# A nanobody against a clostridial hemerythrin-like domain

A lone tyrosine stands among the many charged side chains of a helical site on the target, a hemerythrin-like domain-containing protein from Clostridium. The binder is a nanobody. Every structure and binding outcome here is computed, not measured.

Target sequence: MKIDNLLRQHREIYKDLDKIKKLISNSDFENYYTEFSRDLSLLSGKLQIHLNTEDKFLYPALLKKEDLKEKTQKYIIEIKNLFNDFTEYKNKFNTKSKLMNYDETFIKKETIYMIKQIESRMIKEEGDIYELC

Starting nanobody: QWQLVESGGGLVQAGGSLRLSCTASGFTGDIFAMGWYRQTAGNEREWVAFIIDGSLIEYADSVKGRFTISRDNAKNTVYLQMNSLKPEDTAVYYCATRLRYTPDSYSWGQGTPVTVSS

Here is the predicted structure of the unmutated complex.
Amino acid sequence: MKIDNLLRQHREIYKDLDKIKKLISNSDFENYYTEFSRDLSLLSGKLQIHLNTEDKFLYPALLKKEDLKEKTQKYIIEIKNLFNDFTEYKNKFNTKSKLMNYDETFIKKETIYMIKQIESRMIKEEGDIYELC
Amino acid sequence: QWQLVESGGGLVQAGGSLRLSCTASGFTGDIFAMGWYRQTAGNEREWVAFIIDGSLIEYADSVKGRFTISRDNAKNTVYLQMNSLKPEDTAVYYCATRLRYTPDSYSWGQGTPVTVSS
Repeated sequence: MKIDNLLRQHREIYKDLDKIKKLISNSDFENYYTEFSRDLSLLSGKLQIHLNTEDKFLYPALLKKEDLKEKTQKYIIEIKNLFNDFTEYKNKFNTKSKLMNYDETFIKKETIYMIKQIESRMIKEEGDIYELC
Repeated sequence: QWQLVESGGGLVQAGGSLRLSCTASGFTGDIFAMGWYRQTAGNEREWVAFIIDGSLIEYADSVKGRFTISRDNAKNTVYLQMNSLKPEDTAVYYCATRLRYTPDSYSWGQGTPVTVSS
């Protein structure tokens, strides 16, 4: 039941990541800076809600299992570090004014990197962490 | 319509190597992740490795540094190179795929057994 809600949140996040991938693939990407910065802010909100859901329901349940405690603590540290990295990334690019301060190639490379990190974590959650409940 | 066919399993001594392959037929262009799970007797399937969105690779901690996953896009085939094998790696290895936007919908092969003797 709680896992079903986490998987629904993953589906929504995957769709938002794909929107961002499409924006950065445009040869005229600068024309989409306002939409890109808006979509980053929306993604940030969904990621925070998803992490709060995991903090409230997933990790407390896993931490009660003595044989999973060390593994679970590692996963918590990893996702908090990833969310901190995403926050730093987003804060560079979350307005058109800020985006204009960066080379377009740099924006695309940073965005591709962050998307891959988020997708990698979500697959690991789906295939490993969520099955431990 | 979709079929996943694994091969390359067998018997090998500890410290040895095996290369598994999985060929996907009947699908084009919409697979988000391909990879491997394994199952030992009396246990649930354990995640091993995935290639995500055609390029991003993830491994379970238990196999990092020993196993390498790769993909041949022309053949729609994923490979698992298993080096420095241990008896604990003995399992039936299953190929798995996942479509984009369906994180709860995995497709599975029939499995290929791997036995690592001491």

Numbering runs sequentially along each chain, not by an antibody scheme. Each step makes one substitution in the template, the best nanobody so far.

## CDR2 and the helix around target S120

Q: Binder I52 rests against target S120 and I123. What does I52L do?

A: It is predicted to be harmless but no improvement, so the template stays. Leucine keeps I123 and trades S120 for target E119, apparently an even exchange in this setting.

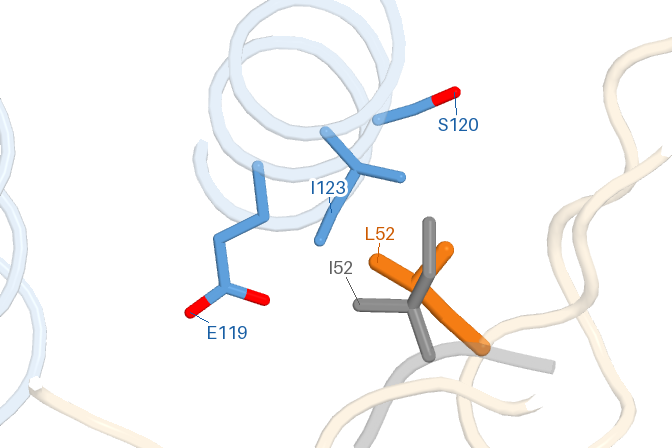
I52L, with the old side chain gray, the new one orange, and target E119, S120 and I123 blue. The close-ups each come from a single predicted structure, whose polar contacts are dashed; a bond that most other predictions lack is treated as absent in the text.

Q: Binder L56 lies against target K116 and S120. How does L56N fare?

A: The variant is predicted to bind better and becomes the template. Asparagine stays against K116 and hydrogen-bonds to its backbone, while binder I52 reaches target E119. A polar amide probably suits this polar patch better than leucine does.

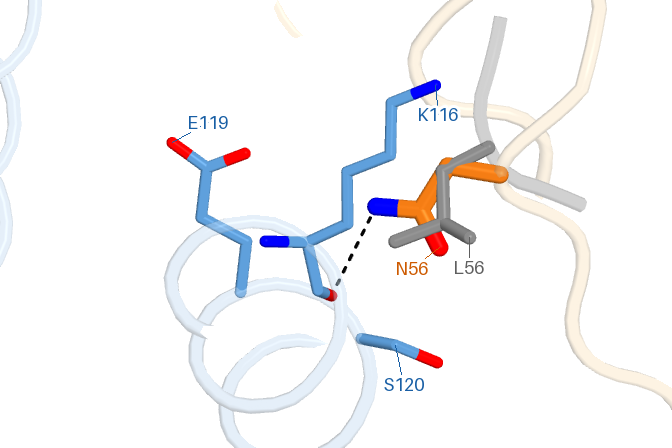
L56N beside target K116, E119 and S120.

Q: Binder S55 only grazes target K116. What follows from S55G?

A: By the model, binding is about as likely as before, and serine stays. Glycine has no lasting target contact, but there seems to be little to lose in this template.

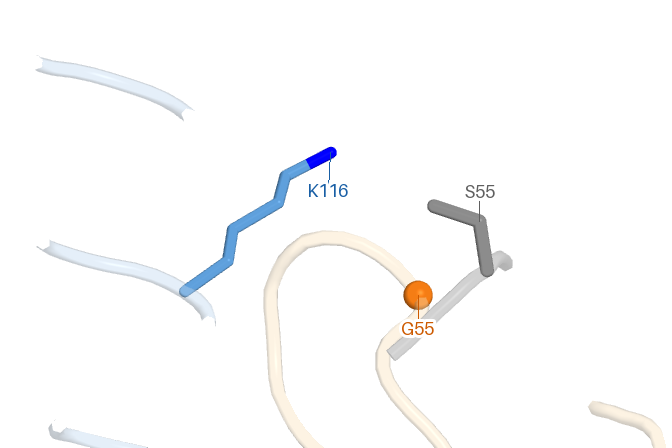
S55G beside target K116.

Q: Binder N56 touches target K116 and hydrogen-bonds to its backbone. What about N56H?

A: Predicted binding is about the same, so asparagine remains. Histidine touches K116 without the hydrogen bond, and binder D53 regains a salt bridge to target K21. Polar character at 56 may matter more than that particular bond.

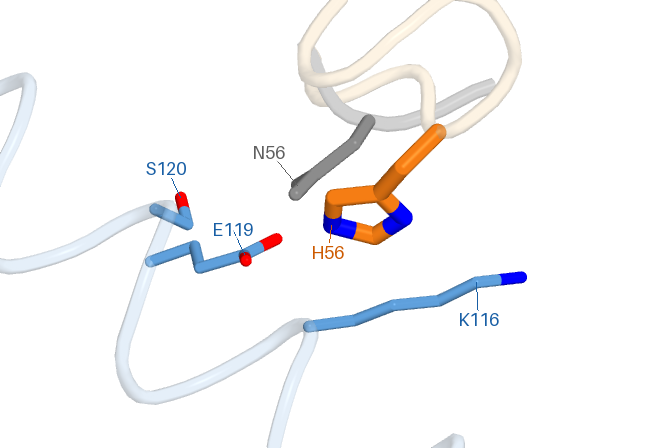
N56H near target K116, E119 and S120.

## CDR3 around target E126

Q: Binder P103 sits against target L7, H10, R11 and E126. What does P103G do?

A: It is predicted to diminish binding and is dropped. Glycine merely brushes R11, and binder R98 loses its hydrogen bond to target Y14. The proline ring probably supplies both contact surface and loop stiffness.

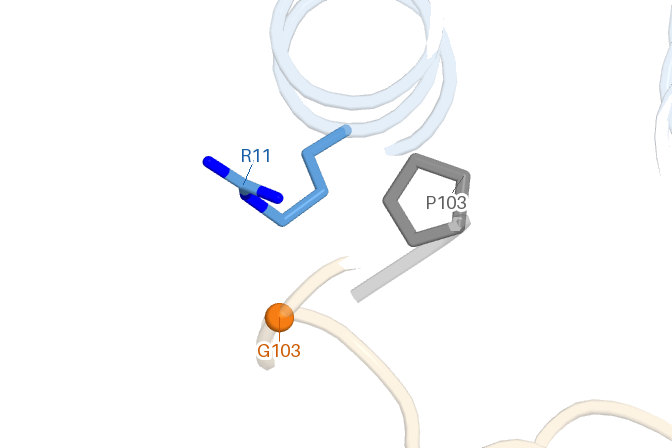
P103G near target R11, with the old binder laid onto the new pose.

Q: Binder Y106 touches target E126 and hydrogen-bonds to it. How does Y106M compare?

A: This substitution is predicted to boost binding and joins L56N in the template. Methionine touches E126 without the bond, while binder A33, Y37 and E44 gain contact with target I123, D128 and L132, respectively. A flexible side chain may let the wider surface settle.

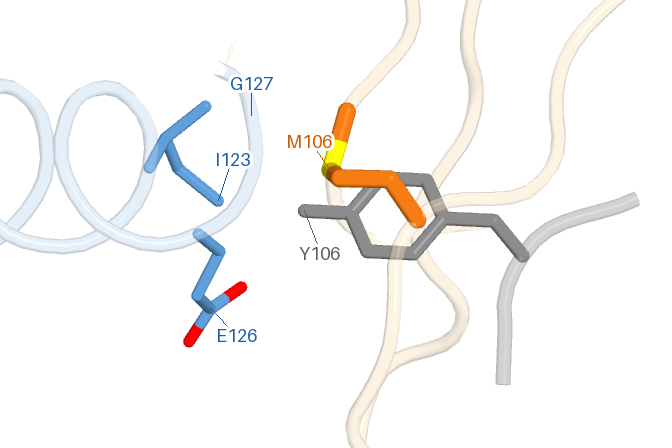
Y106M with target I123, E126 and G127.

## CDR1 and CDR2 around target E119 and I123

Q: Binder F32, in CDR1, meets target Y14, E119 and I123. What happens with F32I?

A: The model finds it about equally likely to bind, and the template is unchanged. Isoleucine keeps only Y14, suggesting that a smaller hydrophobic group can suffice here.

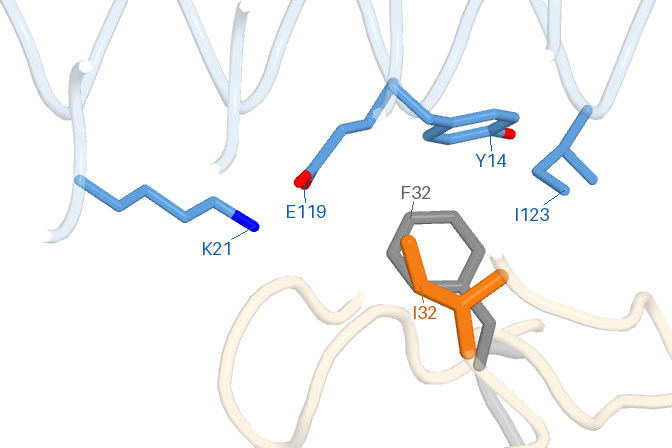
F32I among target Y14, K21, E119 and I123.

Q: Binder I52 now contacts target E119, S120 and I123. What does I52A do?

A: It is predicted to be very harmful and is discarded. Alanine hardly reaches I123, and the nanobody shifts on the target. Isoleucine's bulk probably helps seat the binder.

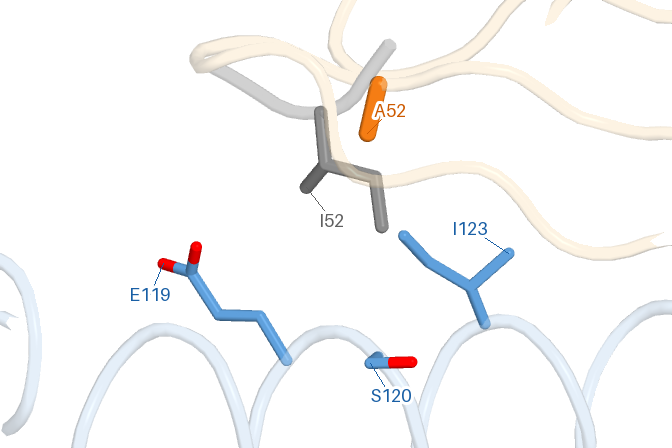
I52A facing target E119, S120 and I123.

Q: With binder I52 against those same target residues, how does I52L fare in the L56N/Y106M template?

A: This time the variant is predicted to bind far worse, so isoleucine stays. Leucine again touches E119 and I123 but not S120, while binder Y37 loses target D128 and binder W47 loses I123. Leucine's own contacts do not explain the difference, though this template may be more sensitive to shape.

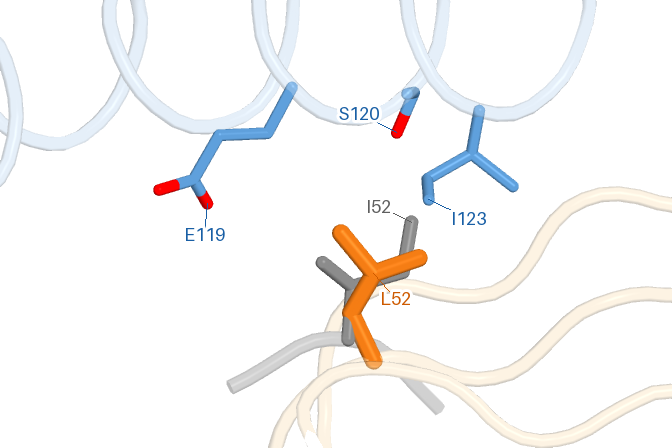
I52L facing target E119, S120 and I123.

Q: Binder D53 forms a salt bridge with target K21 but lies near the target's acidic D18 and E119. What is the effect of D53G?

A: Binding is less likely, by the model, and aspartate is kept. Glycine makes no stable contact, and binder N56 loses a hydrogen bond to E119. Losing the bridge and loosening the loop may outweigh relief from repulsion.

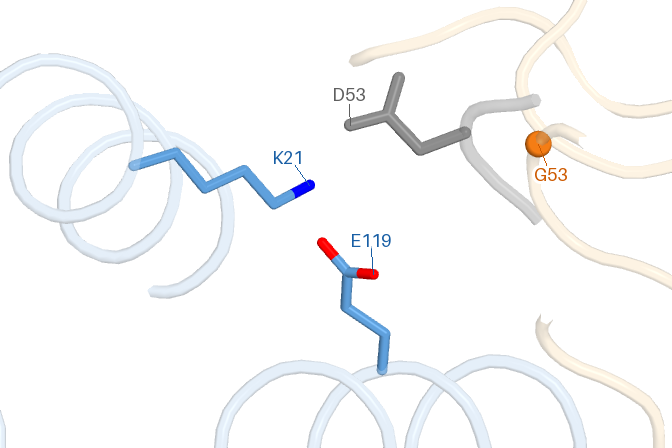
D53G near target K21 and E119.

Q: Binder S55 still just skims target K116. What does S55G do in the present template?

A: It is now predicted to diminish binding sharply and is rejected. Glycine again lacks lasting contact, while binder N56 loses its bond to target E119 and binder W47 leaves target I123. The cost is probably indirect, through a more flexible CDR2.

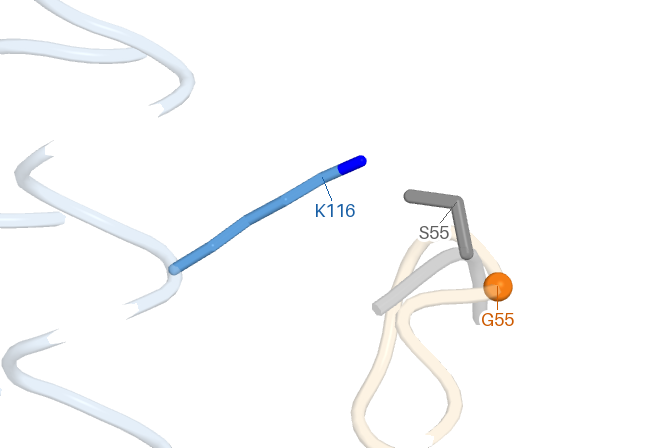
S55G beside target K116.

Q: Binder F50, in CDR2, leans on target I123. What about F50Y?

A: The variant is predicted to bind worse, so phenylalanine remains. Tyrosine still meets I123, but binder W47 no longer does. The added hydroxyl may fit poorly in this hydrophobic cluster.

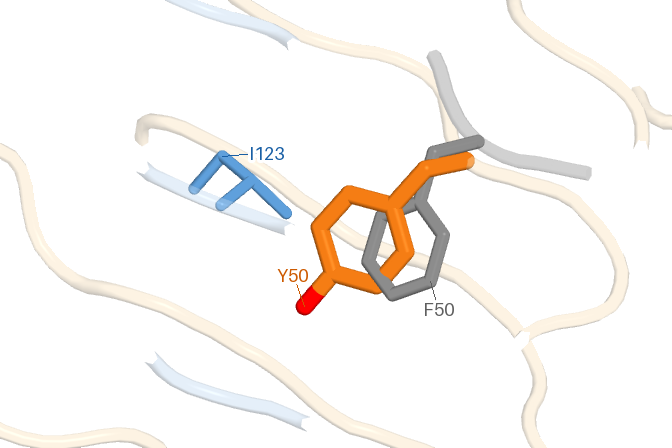
F50Y beside target I123.

## CDR3 and CDR2 at the target's glutamates

Q: Binder R98, in CDR3, lies against target Y14, I123 and E126, forming a salt bridge with the last. How does R98N fare?

A: It is predicted to be harmful and is set aside. Asparagine touches I123 and hydrogen-bonds to E126 but misses Y14. Arginine's reach and positive charge probably both contribute, though this step cannot separate them.

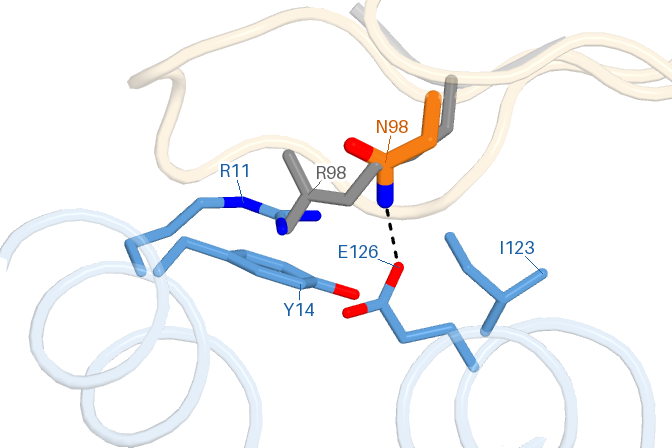
R98N among target R11, Y14, I123 and E126.

Q: Binder N56 now hydrogen-bonds to target E119, S120 and the K116 backbone. What does N56D do?

A: By the model, the variant is less likely to bind, and asparagine stays. Aspartate still touches K116 but loses the hydrogen bonds. Since histidine is tolerated in an earlier template, the negative charge beside E119 is a likely cause.

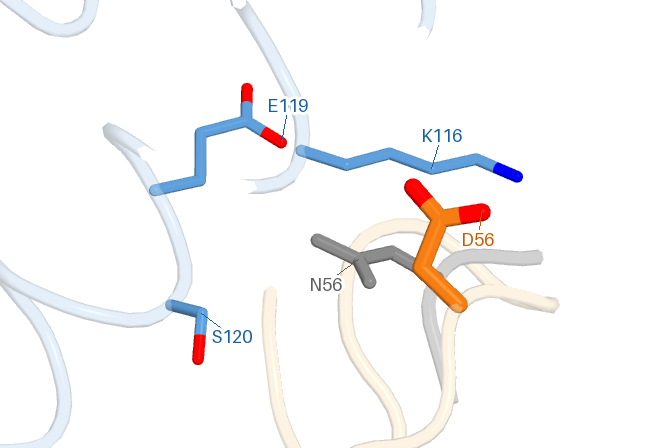
N56D near target K116, E119 and S120.

Q: Binder I52 nestles against target E119, S120 and I123. What follows from I52R?

A: Predicted binding is far worse, and the template holds. Arginine forms a salt bridge with E119 and touches target Y14 and I123, but approaches the target's positive K21. The nanobody shifts, and its F32 and A33 lose I123. The long, charged side chain seems to disrupt more than its bridge repays.

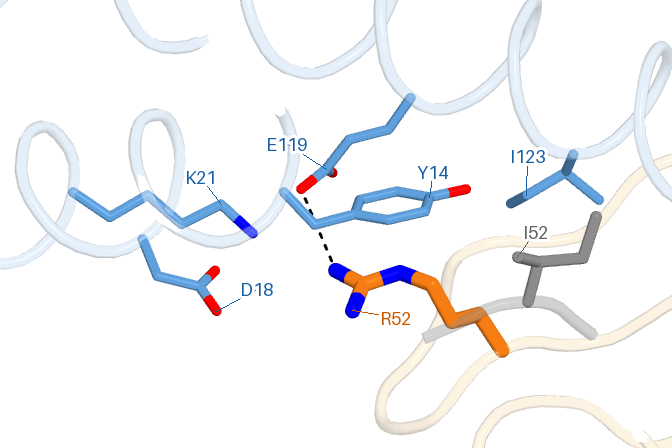
I52R with target Y14, D18, K21, E119 and I123, the old binder laid onto the new pose.

Q: Binder S55 makes only glancing contact with target K116. How does S55Q compare?

A: It is predicted to be harmless, with no gain to carry forward. Glutamine also just brushes K116. Unlike glycine, it may preserve the loop's shape in this template.

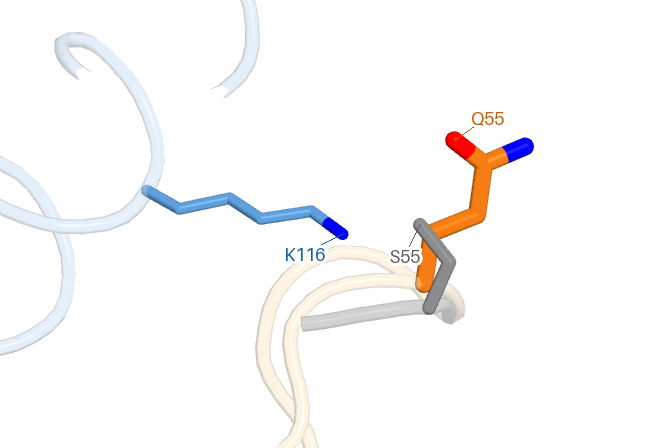
S55Q beside target K116.

## CDR3 and CDR1 near target L7 and Y14

Q: Binder S105, in CDR3, has no consistent contact with the target. What does S105G do?

A: It is predicted to be helpful and enters the template. Glycine lightly brushes target L7 and E126. Binder E44 gains a salt bridge to target K71 and binder Y101 meets target Y14, while binder D104 loses target L7 and R11. Extra backbone freedom may let CDR3 settle differently.

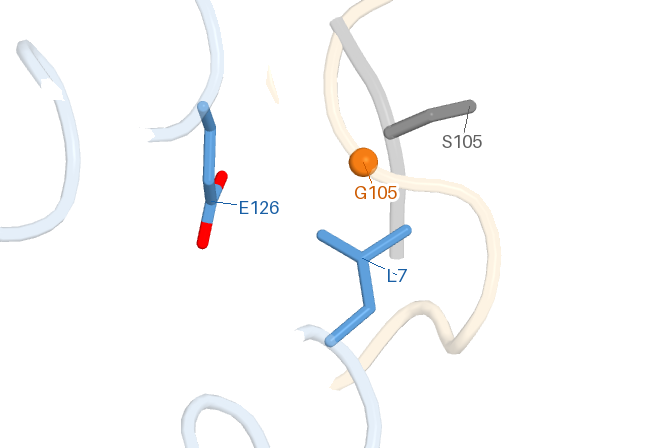
S105G near target L7 and E126.

Q: Binder F32 still rests against target Y14, E119 and I123. What happens with F32N?

A: The variant is predicted to bind worse and is not kept. Asparagine touches only Y14, hydrogen-bonding to it, and binder A33 loses I123. Isoleucine gives up the same direct contacts without penalty in an earlier template, so polarity is the likelier problem.

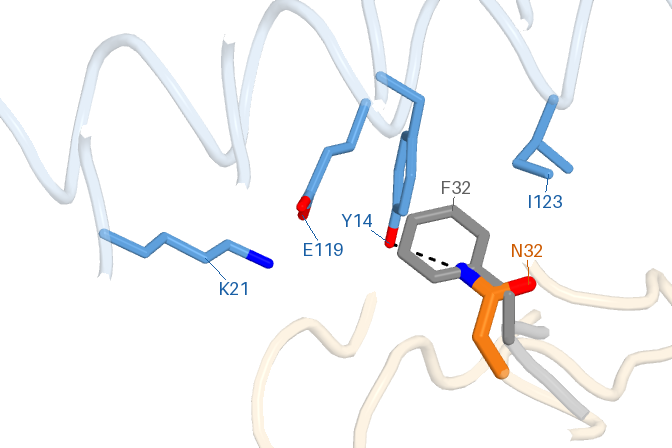
F32N among target Y14, K21, E119 and I123.

## The whole interface

The best design carries L56N/S105G/Y106M. It is predicted to bind far better than the start, and its interface is modelled with confidence.

Final nanobody: QWQLVESGGGLVQAGGSLRLSCTASGFTGDIFAMGWYRQTAGNEREWVAFIIDGSNIEYADSVKGRFTISRDNAKNTVYLQMNSLKPEDTAVYYCATRLRYTPDGMSWGQGTPVTVSS

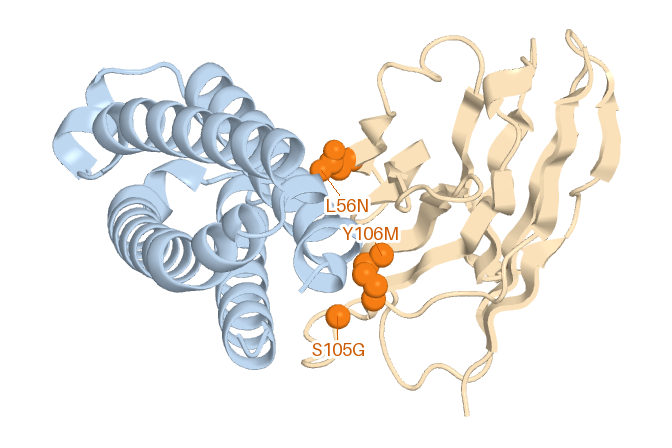
The final complex, with the target pale blue, the binder pale orange, and side chains that differ from the start as orange spheres.

The predictions favor a hydrophobic cluster around target I123, with binder isoleucine at 52, phenylalanine at 50 and a nonpolar residue at 32, alongside A33 and W47. At binder 56 they favor a neutral polar side chain, such as asparagine, facing target K116, E119 and S120. Binder D53 and R98 supply favored charges opposite target K21 and E126. In CDR3, the preferred residues are proline at 103, glycine at 105 and methionine at 106.

In the binder, the predictions argue against shrinking, reshaping or charging residue 52, adding a hydroxyl at 50, placing asparagine at 32 or 98, or putting a negative charge at 56. They also disfavor glycine at 53 and 103, and at 55 once methionine occupies 106.